# Designing a minibinder for a DUF4406 domain-containing protein

A lone isoleucine stands among the small, polar and charged side chains of a helical stretch in our target, a DUF4406 domain-containing protein. That stretch is the site for a 68-residue minibinder. All structures and outcomes here are computed rather than measured, with each effect judged by comparing predicted interfaces.

Target sequence: MKIYIAGKITGEPNYKEKFDIAATSLEAQGHIVLNPAELPEGMLPADYMRICFAMIDTADAIYLLKGWCSSSGASIERNYAMYTGKSILTEGE

Starting binder: SRLRRIFRRIKREAKGMSADALFALAKKYNQMFFAQPSPYSEDGRLLHRITKFLVRATKRKRRAAANQ

Co-folded model of the target and the binder:
């Protein structure tokens, strides 16, 4: 499958490591991973959301990292994925 | 450590391995990673790095084959 990873980035220590661990695990299971933590820093929040919605549109599923509920961006992405008929996967389940 | 020695050996031998063999190793070390009590221990981080290297090596081999 093509899988988009969603989770807390703003104010989350080691978020790049957390996303990288999840991405590596999914790739080792034979999936193609769309990882927003690899995007360039310094864009506006709206820029990221525009790009990330395109990634979600491309994906078959969204993979929610632990702690995603406390992230407004990840919550928006989850709702968008649900609305557009994507499978919802949760880290640790 | 033993995992560091294993990683050095894998780096040397990867060039001679098929994409399928590299991927089978990636799956193996990924399973070992999730068997660790913590992903953030010394061993957990080493297993993650080994798995990541093997996934990247697999992708490079498959990309090279696709460009023939």
């Amino acid at each position: 499958m093509k899988i988009y990873i969603a989770g807390k980035i703003t104010g989350e220590p080691n978020y790049k490591e957390k996303f990288d661990i999840a991405a590596t695990s999914l790739e080792a299971q034979g999936h193609i991973v769309l990882n927003p933590a690899e995007l360039p820093e310094g864009m506006l929040p709206a820029d990221y959301m525009r790009i990330c919605f395109a990634m979600i549109d491309t994906a078959d599923a969204i993979y929610l990292l632990k702690g995603w509920c406390s992230s407004s961006g990840a919550s928006i992405e989850r709702n968008y994925a649900m609305y557009t008929g994507k499978s919802i996967l949760t880290e640790g389940e | 450590s033993r995992l560091r020695r294993i990683f050095r050996r894998i780096k040397r031998e990867a060039k001679g391995m098929s994409a399928d063999a590299l991927f089978a190793l990636a799956k193996k070390y990924n399973q070992m990673f999730f068997a660790q009590p913590s992903p953030y221990s010394e061993d957990g981080r080493l297993l993650h790095r080994i798995t990541k290297f093997l996934v990247r090596a697999t992708k490079r081999k498959r990309r090279a084959a696709a460009n023939q």

In the starting model, the binder's second helix sets Phe23 against the target's Ala28 and Gly30, Asn30 against Ser25 and Ala28, Phe33 against Ile21, and Phe34 against Ser25. Tyr40 reaches from a binder loop to target Glu17.

On the binder's third helix, Arg45, Lys52 and Lys59 form salt bridges with the target's Glu17, Asp20 and Glu27, respectively. Binder His48 hydrogen-bonds to target Asp20 and also touches Ile21 and Thr24, while Thr51 rests on target Thr24, and Val55 on target Glu27 and Ala28. Every mutation below is in the binder, and each design is built from and compared with the best design so far.

1. What does Tyr40→Phe + Val55→His do to the starting design? Predicted affinity falls sharply. The pair removes a hydroxyl near target Glu17 and puts a larger, polar ring where valine meets target Glu27 and Ala28. The binder can no longer be placed reliably, so crowding at position 55 is only a possibility.

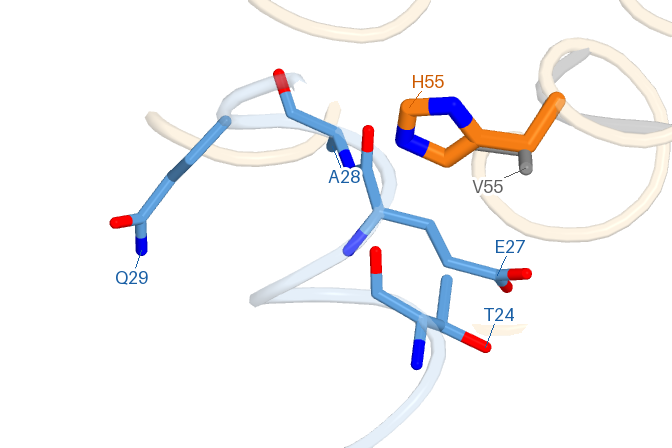
Val55→His overlaid on the earlier pose, with the old side chain gray, the new one orange, and target Thr24, Glu27, Ala28 and Gln29 blue. Dashes in these pictures mark polar contacts in a single prediction; the text counts only contacts that most of the models share.

2. How does Lys27→Arg + Asn30→Gln fare? It comes out ahead in the prediction. Where lysine only grazes target Ala28, arginine hydrogen-bonds to its backbone. Gln30 keeps the packing against target Ser25 and Ala28, though binder Phe34 slips away from Ser25. The new bond may help, but neither mutation is tested alone. Both carry forward.

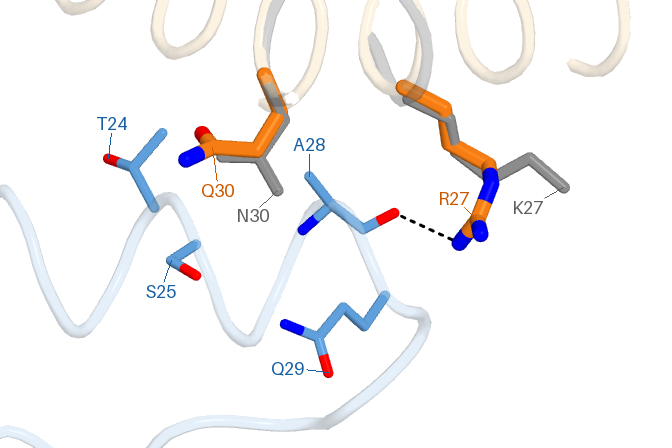
Asn30→Gln and Lys27→Arg beside target Thr24, Ser25, Ala28 and Gln29.

3. What follows from Phe34→Thr + Arg45→Gln + Thr51→His? The modelled interface deteriorates badly, leaving no trustworthy arrangement to inspect. Phe34 is already marginal, so the likelier causes are losing the charge that pairs with target Glu17 and forcing a ring against target Thr24.

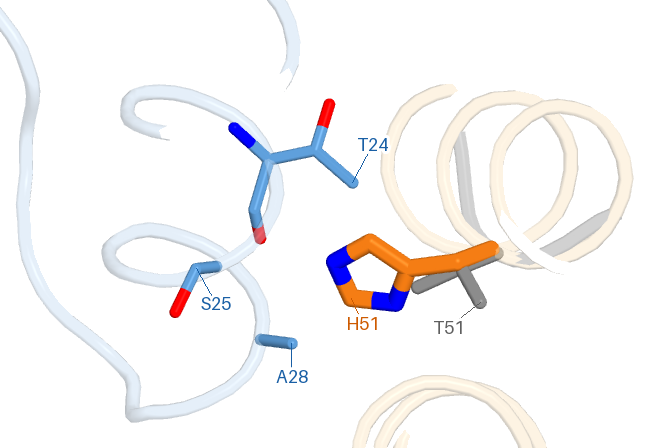
Thr51→His overlaid on the earlier pose, near target Thr24, Ser25 and Ala28.

4. Where does Phe23→Gln + His48→Phe land? It comes out behind in the prediction. Gln23 trades packing on target Ala28 and Gly30 for hydrogen bonds to the backbone of Glu27 and Ala28. Phe48 covers the same target residues as histidine but cannot hydrogen-bond to Asp20. Packing also shifts elsewhere, with binder Tyr40 leaving target Glu17, so the cost is hard to locate.

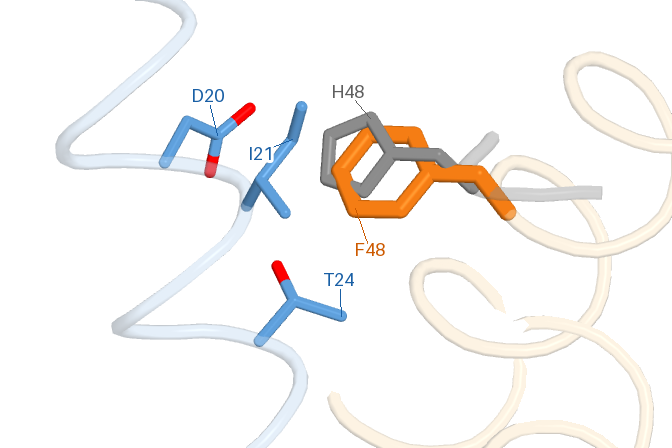
His48→Phe against target Asp20, Ile21 and Thr24.

5. What about Phe34→Met + Thr51→Val? Predicted affinity rises, and this becomes the best design so far. Valine has threonine's shape with a methyl in place of the hydroxyl, which may suit the methyl of target Thr24. Met34 makes no lasting contact, while binder Gln30 gains a hydrogen bond to target Ser25. Either mutation could be responsible.

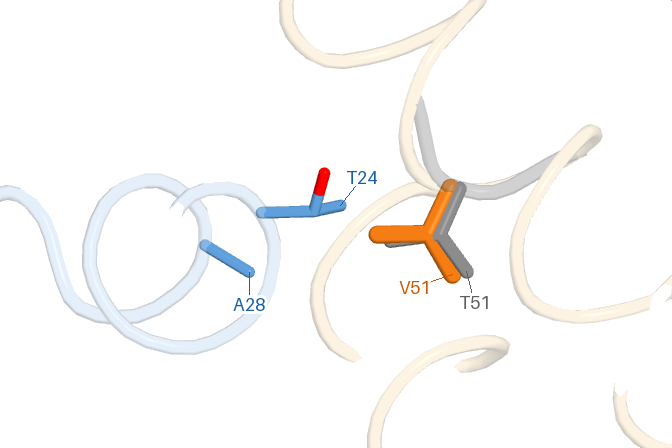
Thr51→Val beside target Thr24 and Ala28.

6. How does the binder take Gln30→Ser + His48→Gln? It is expected to be a much weaker binder, and its position becomes uncertain. Both original residues combine packing with a hydrogen bond, to target Ser25 and Asp20 respectively. Serine may be too short to do the same, and glutamine lacks histidine's flat ring.

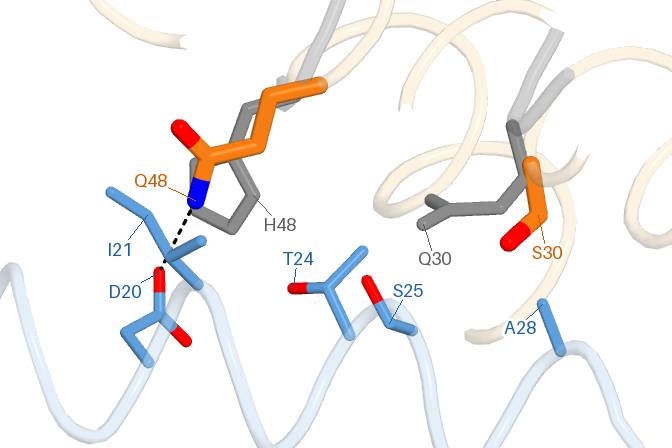
His48→Gln and Gln30→Ser with target Asp20, Ile21, Thr24, Ser25 and Ala28.

7. What happens with Phe23→Val + Gln30→Tyr? The design comes out far behind in the prediction, with no dependable docking. One plausible reading is that valine cannot cover target Ala28 and Gly30 as phenylalanine does, while tyrosine is too bulky for the space over target Ser25.

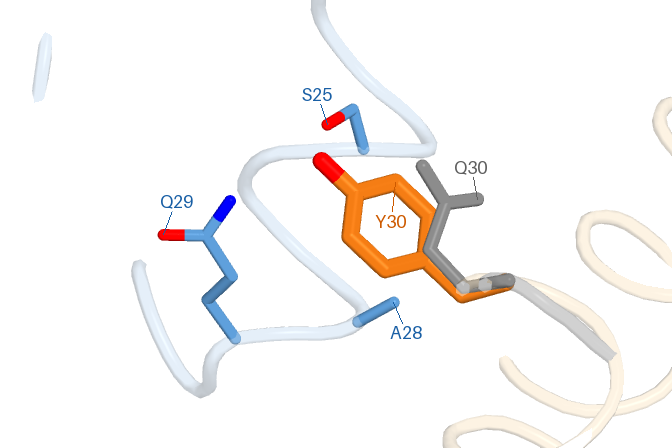
Gln30→Tyr overlaid on the earlier pose, near target Ser25, Ala28 and Gln29.

8. What is the effect of Arg27→Phe + His48→Ile + Val51→Tyr? Predicted affinity falls steeply, and the new contacts cannot be read with confidence. Arg27 by now only brushes target Ala28. Suspicion therefore leans toward isoleucine, which cannot hydrogen-bond to target Asp20, and tyrosine, which may crowd target Thr24.

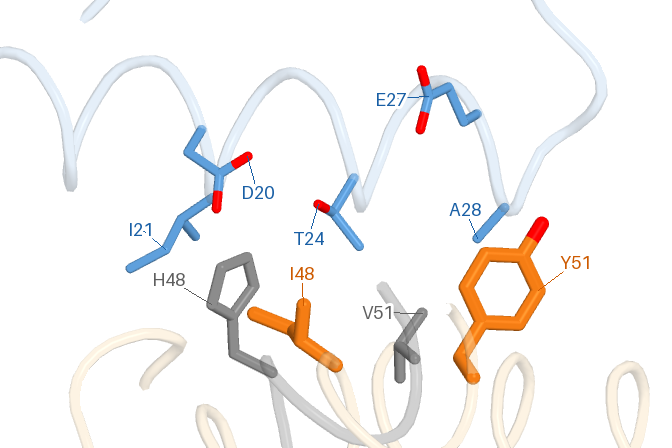
His48→Ile and Val51→Tyr with target Asp20, Ile21, Thr24, Glu27 and Ala28.

9. How does Gln30→Asn + Pro39→Lys + Arg56→Gln compare? It comes out about level in the prediction and is not kept. Asn30 adds a hydrogen bond to the backbone of target Ser25, but binder Tyr40 loses its packing on target Glu17, perhaps offsetting that. Neither Lys39 nor Gln56 holds a contact with the target.

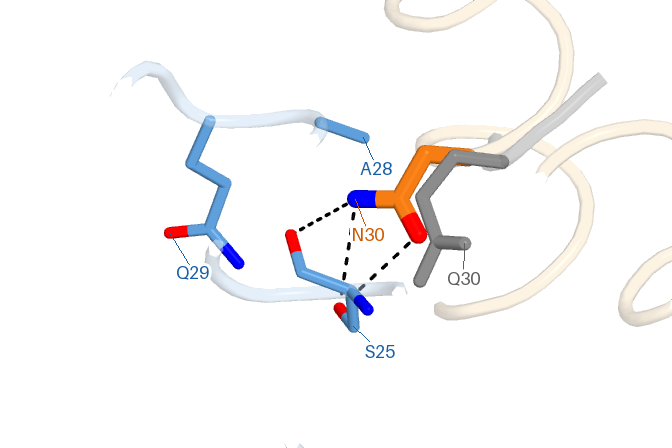
Gln30→Asn beside target Ser25, Ala28 and Gln29.

10. What comes of Tyr40→Asn + Val55→Leu? The modelled interface deteriorates severely, and no reliable placement emerges. Asparagine probably cannot replace a ring that now spans target Glu17 and Ile21. Leucine, though hydrophobic like valine, reaches farther and may fit poorly against target Glu27 and Ala28.

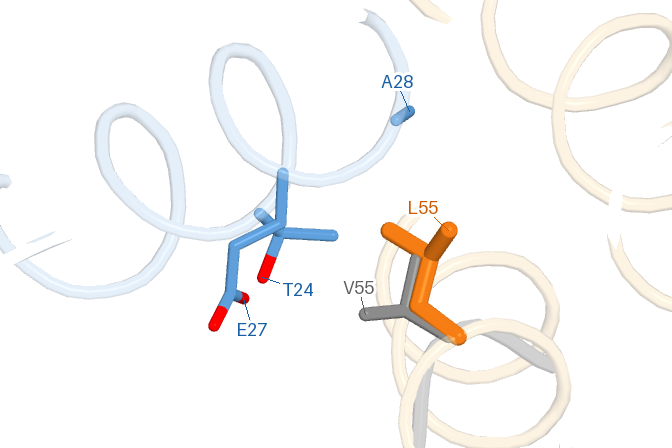
Val55→Leu overlaid on the earlier pose, near target Thr24, Glu27 and Ala28.

11. Where does Gln30→Asn + Tyr40→Arg leave things? Predicted affinity is essentially unchanged, so the best design so far stands. Asn30 again bonds to the backbone of target Ser25. Arg40 gives up tyrosine's packing and brings a positive charge near the target's Lys18, so a gain and a loss may be cancelling.

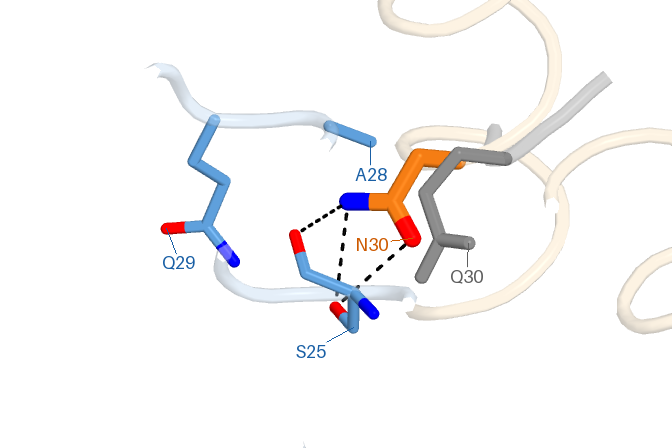
Gln30→Asn with target Ser25, Ala28 and Gln29.

12. What does Gln30→Trp + Lys59→His bring? A far weaker binder is expected, with no settled position on the target. Tryptophan puts a large double ring where glutamine hydrogen-bonds to target Ser25. Histidine, shorter than lysine and mostly neutral, is unlikely to preserve the salt bridge to target Glu27.

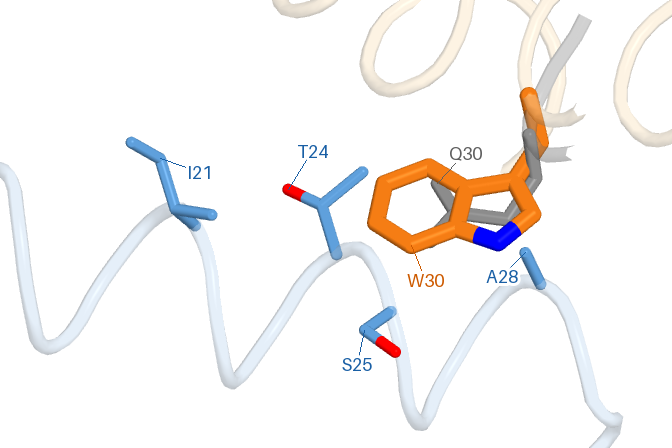
Gln30→Trp near target Ile21, Thr24, Ser25 and Ala28.

13. How does Gln30→Asn + Glu42→Pro + Arg56→Gln turn out? The modelled interface improves, and all three mutations carry forward. Asn30 hydrogen-bonds to both the side chain and backbone of target Ser25, although binder Phe23 loses target Gly30 and Tyr40 loses target Glu17. Positions 42 and 56 have no stable target contact before or after. Design 9 shares two of these mutations without a gain, so Pro42 may help by steadying the start of the binder's third helix. However, that design's Lys39 clouds the comparison.

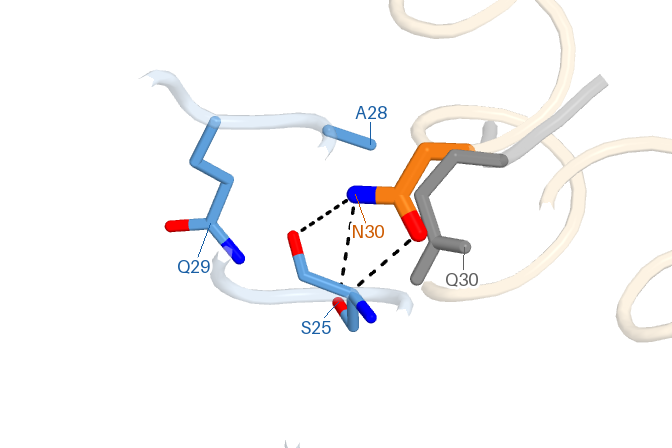
Gln30→Asn facing target Ser25, Ala28 and Gln29.

14. What happens with His48→Met + Val51→His? Predicted affinity falls a long way, and the complex becomes too uncertain to interpret. Methionine cannot donate histidine's hydrogen bond to target Asp20, and position 51 again presents a ring to target Thr24. Designs 3 and 8 also have a ring there and fare similarly, though always alongside other mutations.

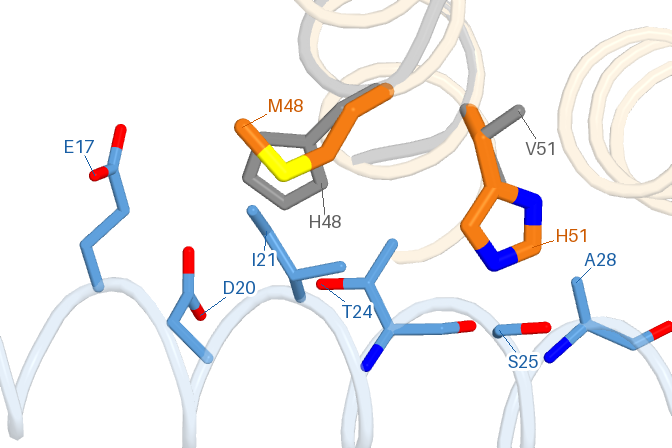
His48→Met and Val51→His overlaid on the earlier pose, near target residues including Asp20, Ile21 and Thr24.

15. What about Phe23→Ile + Lys59→Asn? This is expected to be a weaker binder. Isoleucine still rests on target Ala28, but short, neutral Asn59 hardly reaches target Glu27. The broken salt bridge is the most visible explanation, though the smaller side chain at position 23 could contribute.

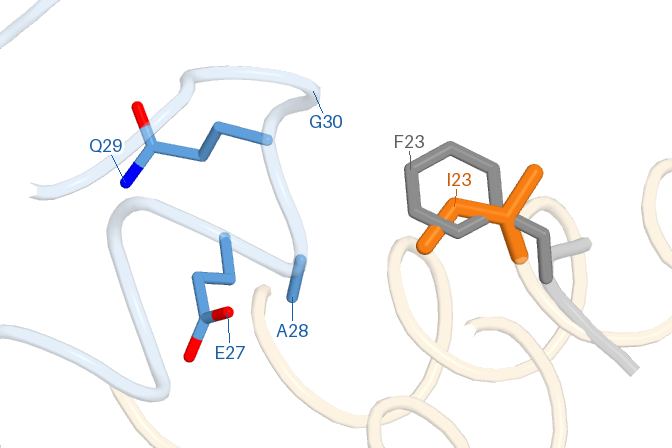
Phe23→Ile beside target Glu27, Ala28, Gln29 and Gly30.

16. How does Phe23→Gln + His48→Phe + Val51→Thr fare? It roughly ties in the prediction and is set aside. As in design 4, Gln23 bonds to the target backbone and Phe48 gives up the bond to target Asp20. Thr51 stays against target Thr24. Binder Arg27 gains a bond to the backbone of target Gln29, while Asn30 loses its backbone bond to target Ser25 and Tyr40 leaves target Ile21. These exchanges do not clearly explain why the pair from design 4 is tolerated here.

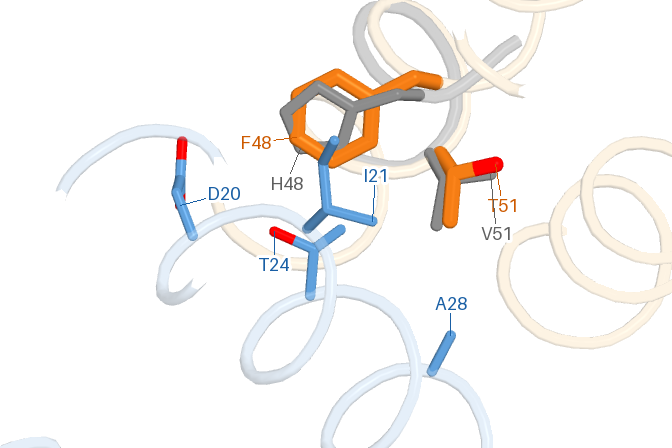
His48→Phe and Val51→Thr with target Asp20, Ile21, Thr24 and Ala28.

17. What is the result of Gln31→Glu + Gln36→Leu + Val51→Ile? Predicted affinity holds about steady, and nothing is carried forward. Positions 31 and 36 stay out of the interface, and isoleucine meets target Thr24 as valine does. Binder Tyr40 picks up target Lys18 and His48 gains a hydrogen bond to Thr24, a reminder that extra contacts need not improve a design.

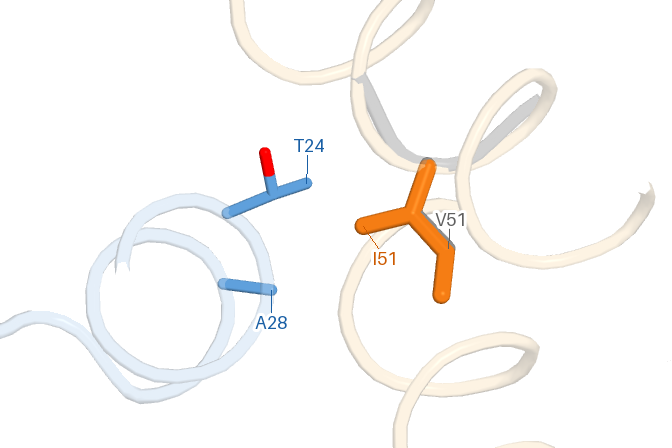
Val51→Ile beside target Thr24 and Ala28.

18. What does Tyr40→Trp + Arg45→Asp do? The modelled interface is about as good as before, and the pair is not adopted. Tryptophan spreads across target Glu17, Lys18 and Ile21, where tyrosine covers only Ile21. Aspartate turns the salt bridge with Glu17 into a meeting of negative charges. Broader packing may be paying for that repulsion.

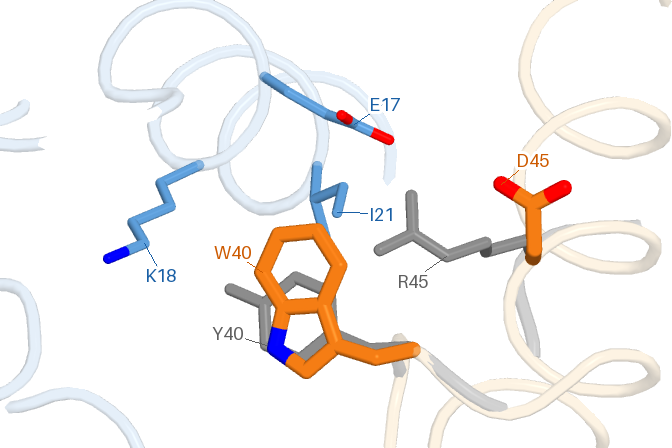
Tyr40→Trp and Arg45→Asp with target Glu17, Lys18 and Ile21.

19. Where does Asn30→His + Tyr40→Asn + Val55→Ile land? It comes out far behind in the prediction. His30 still hydrogen-bonds to target Ser25 but misses its backbone, Asn40 loses touch with target Ile21, and binder Arg45 no longer pairs with target Glu17. Ile55 preserves valine's contacts, so the other two mutations look the likelier causes.

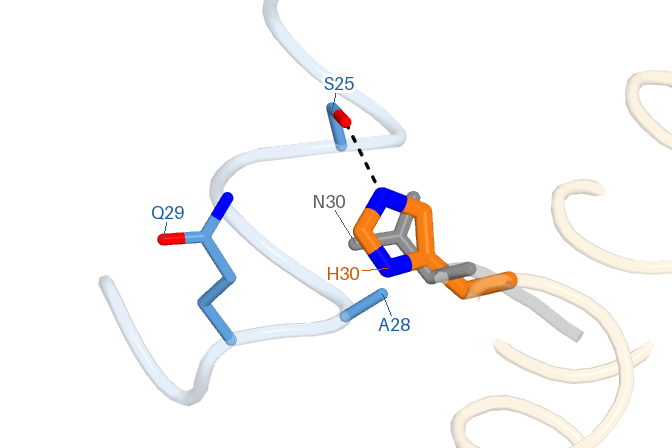
Asn30→His beside target Ser25, Ala28 and Gln29.

The best design overall is design 13, which comes out far ahead of the start in the prediction and has a confidently modelled interface. It carries Lys27→Arg + Phe34→Met + Glu42→Pro + Thr51→Val + Arg56→Gln, with position 30 back at its original asparagine.

Final binder: SRLRRIFRRIKREAKGMSADALFALARKYNQMFMAQPSPYSPDGRLLHRIVKFLVQATKRKRRAAANQ

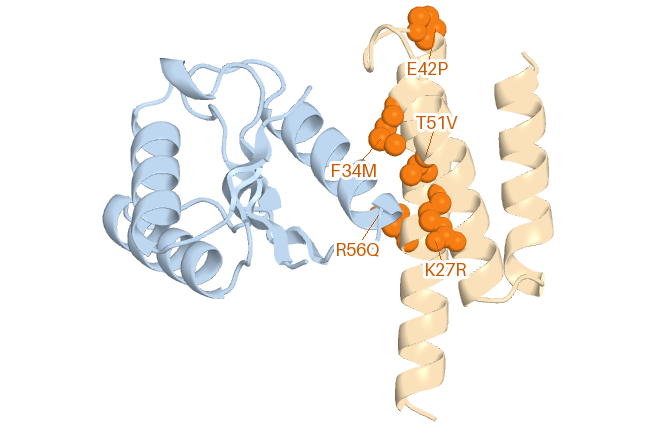
The whole final complex, with the target pale blue, the binder pale orange, and side chains that differ from the start as orange spheres.

So what does this target want from a binder? Because the mutations come in groups, the lessons are inferences, but the predictions favor compact side chains along the middle of the site. Binder position 30 suits an amide, asparagine or glutamine, that can hydrogen-bond to target Ser25. Position 51 suits a small branched residue such as valine or isoleucine over target Thr24, and position 55 suits valine against target Glu27 and Ala28. Position 48 does best with a flat ring: histidine also bonds to target Asp20, while phenylalanine is tolerated in one setting.

Around that core, the best model keeps binder Phe23 on target Ala28, and aromatic Phe33 and Tyr40 on target Ile21. Positive Arg45, Lys52 and Lys59 face the target's Glu17, Asp20 and Glu27. Phe33 and Lys52 are never varied, and Arg45 proves replaceable when Trp40 comes with the change. The combinations to avoid, going by the predictions, are those with rings at binder positions 30, 51 or 55, a non-aromatic residue at 48, asparagine at 40, or loss of the lysine at 59.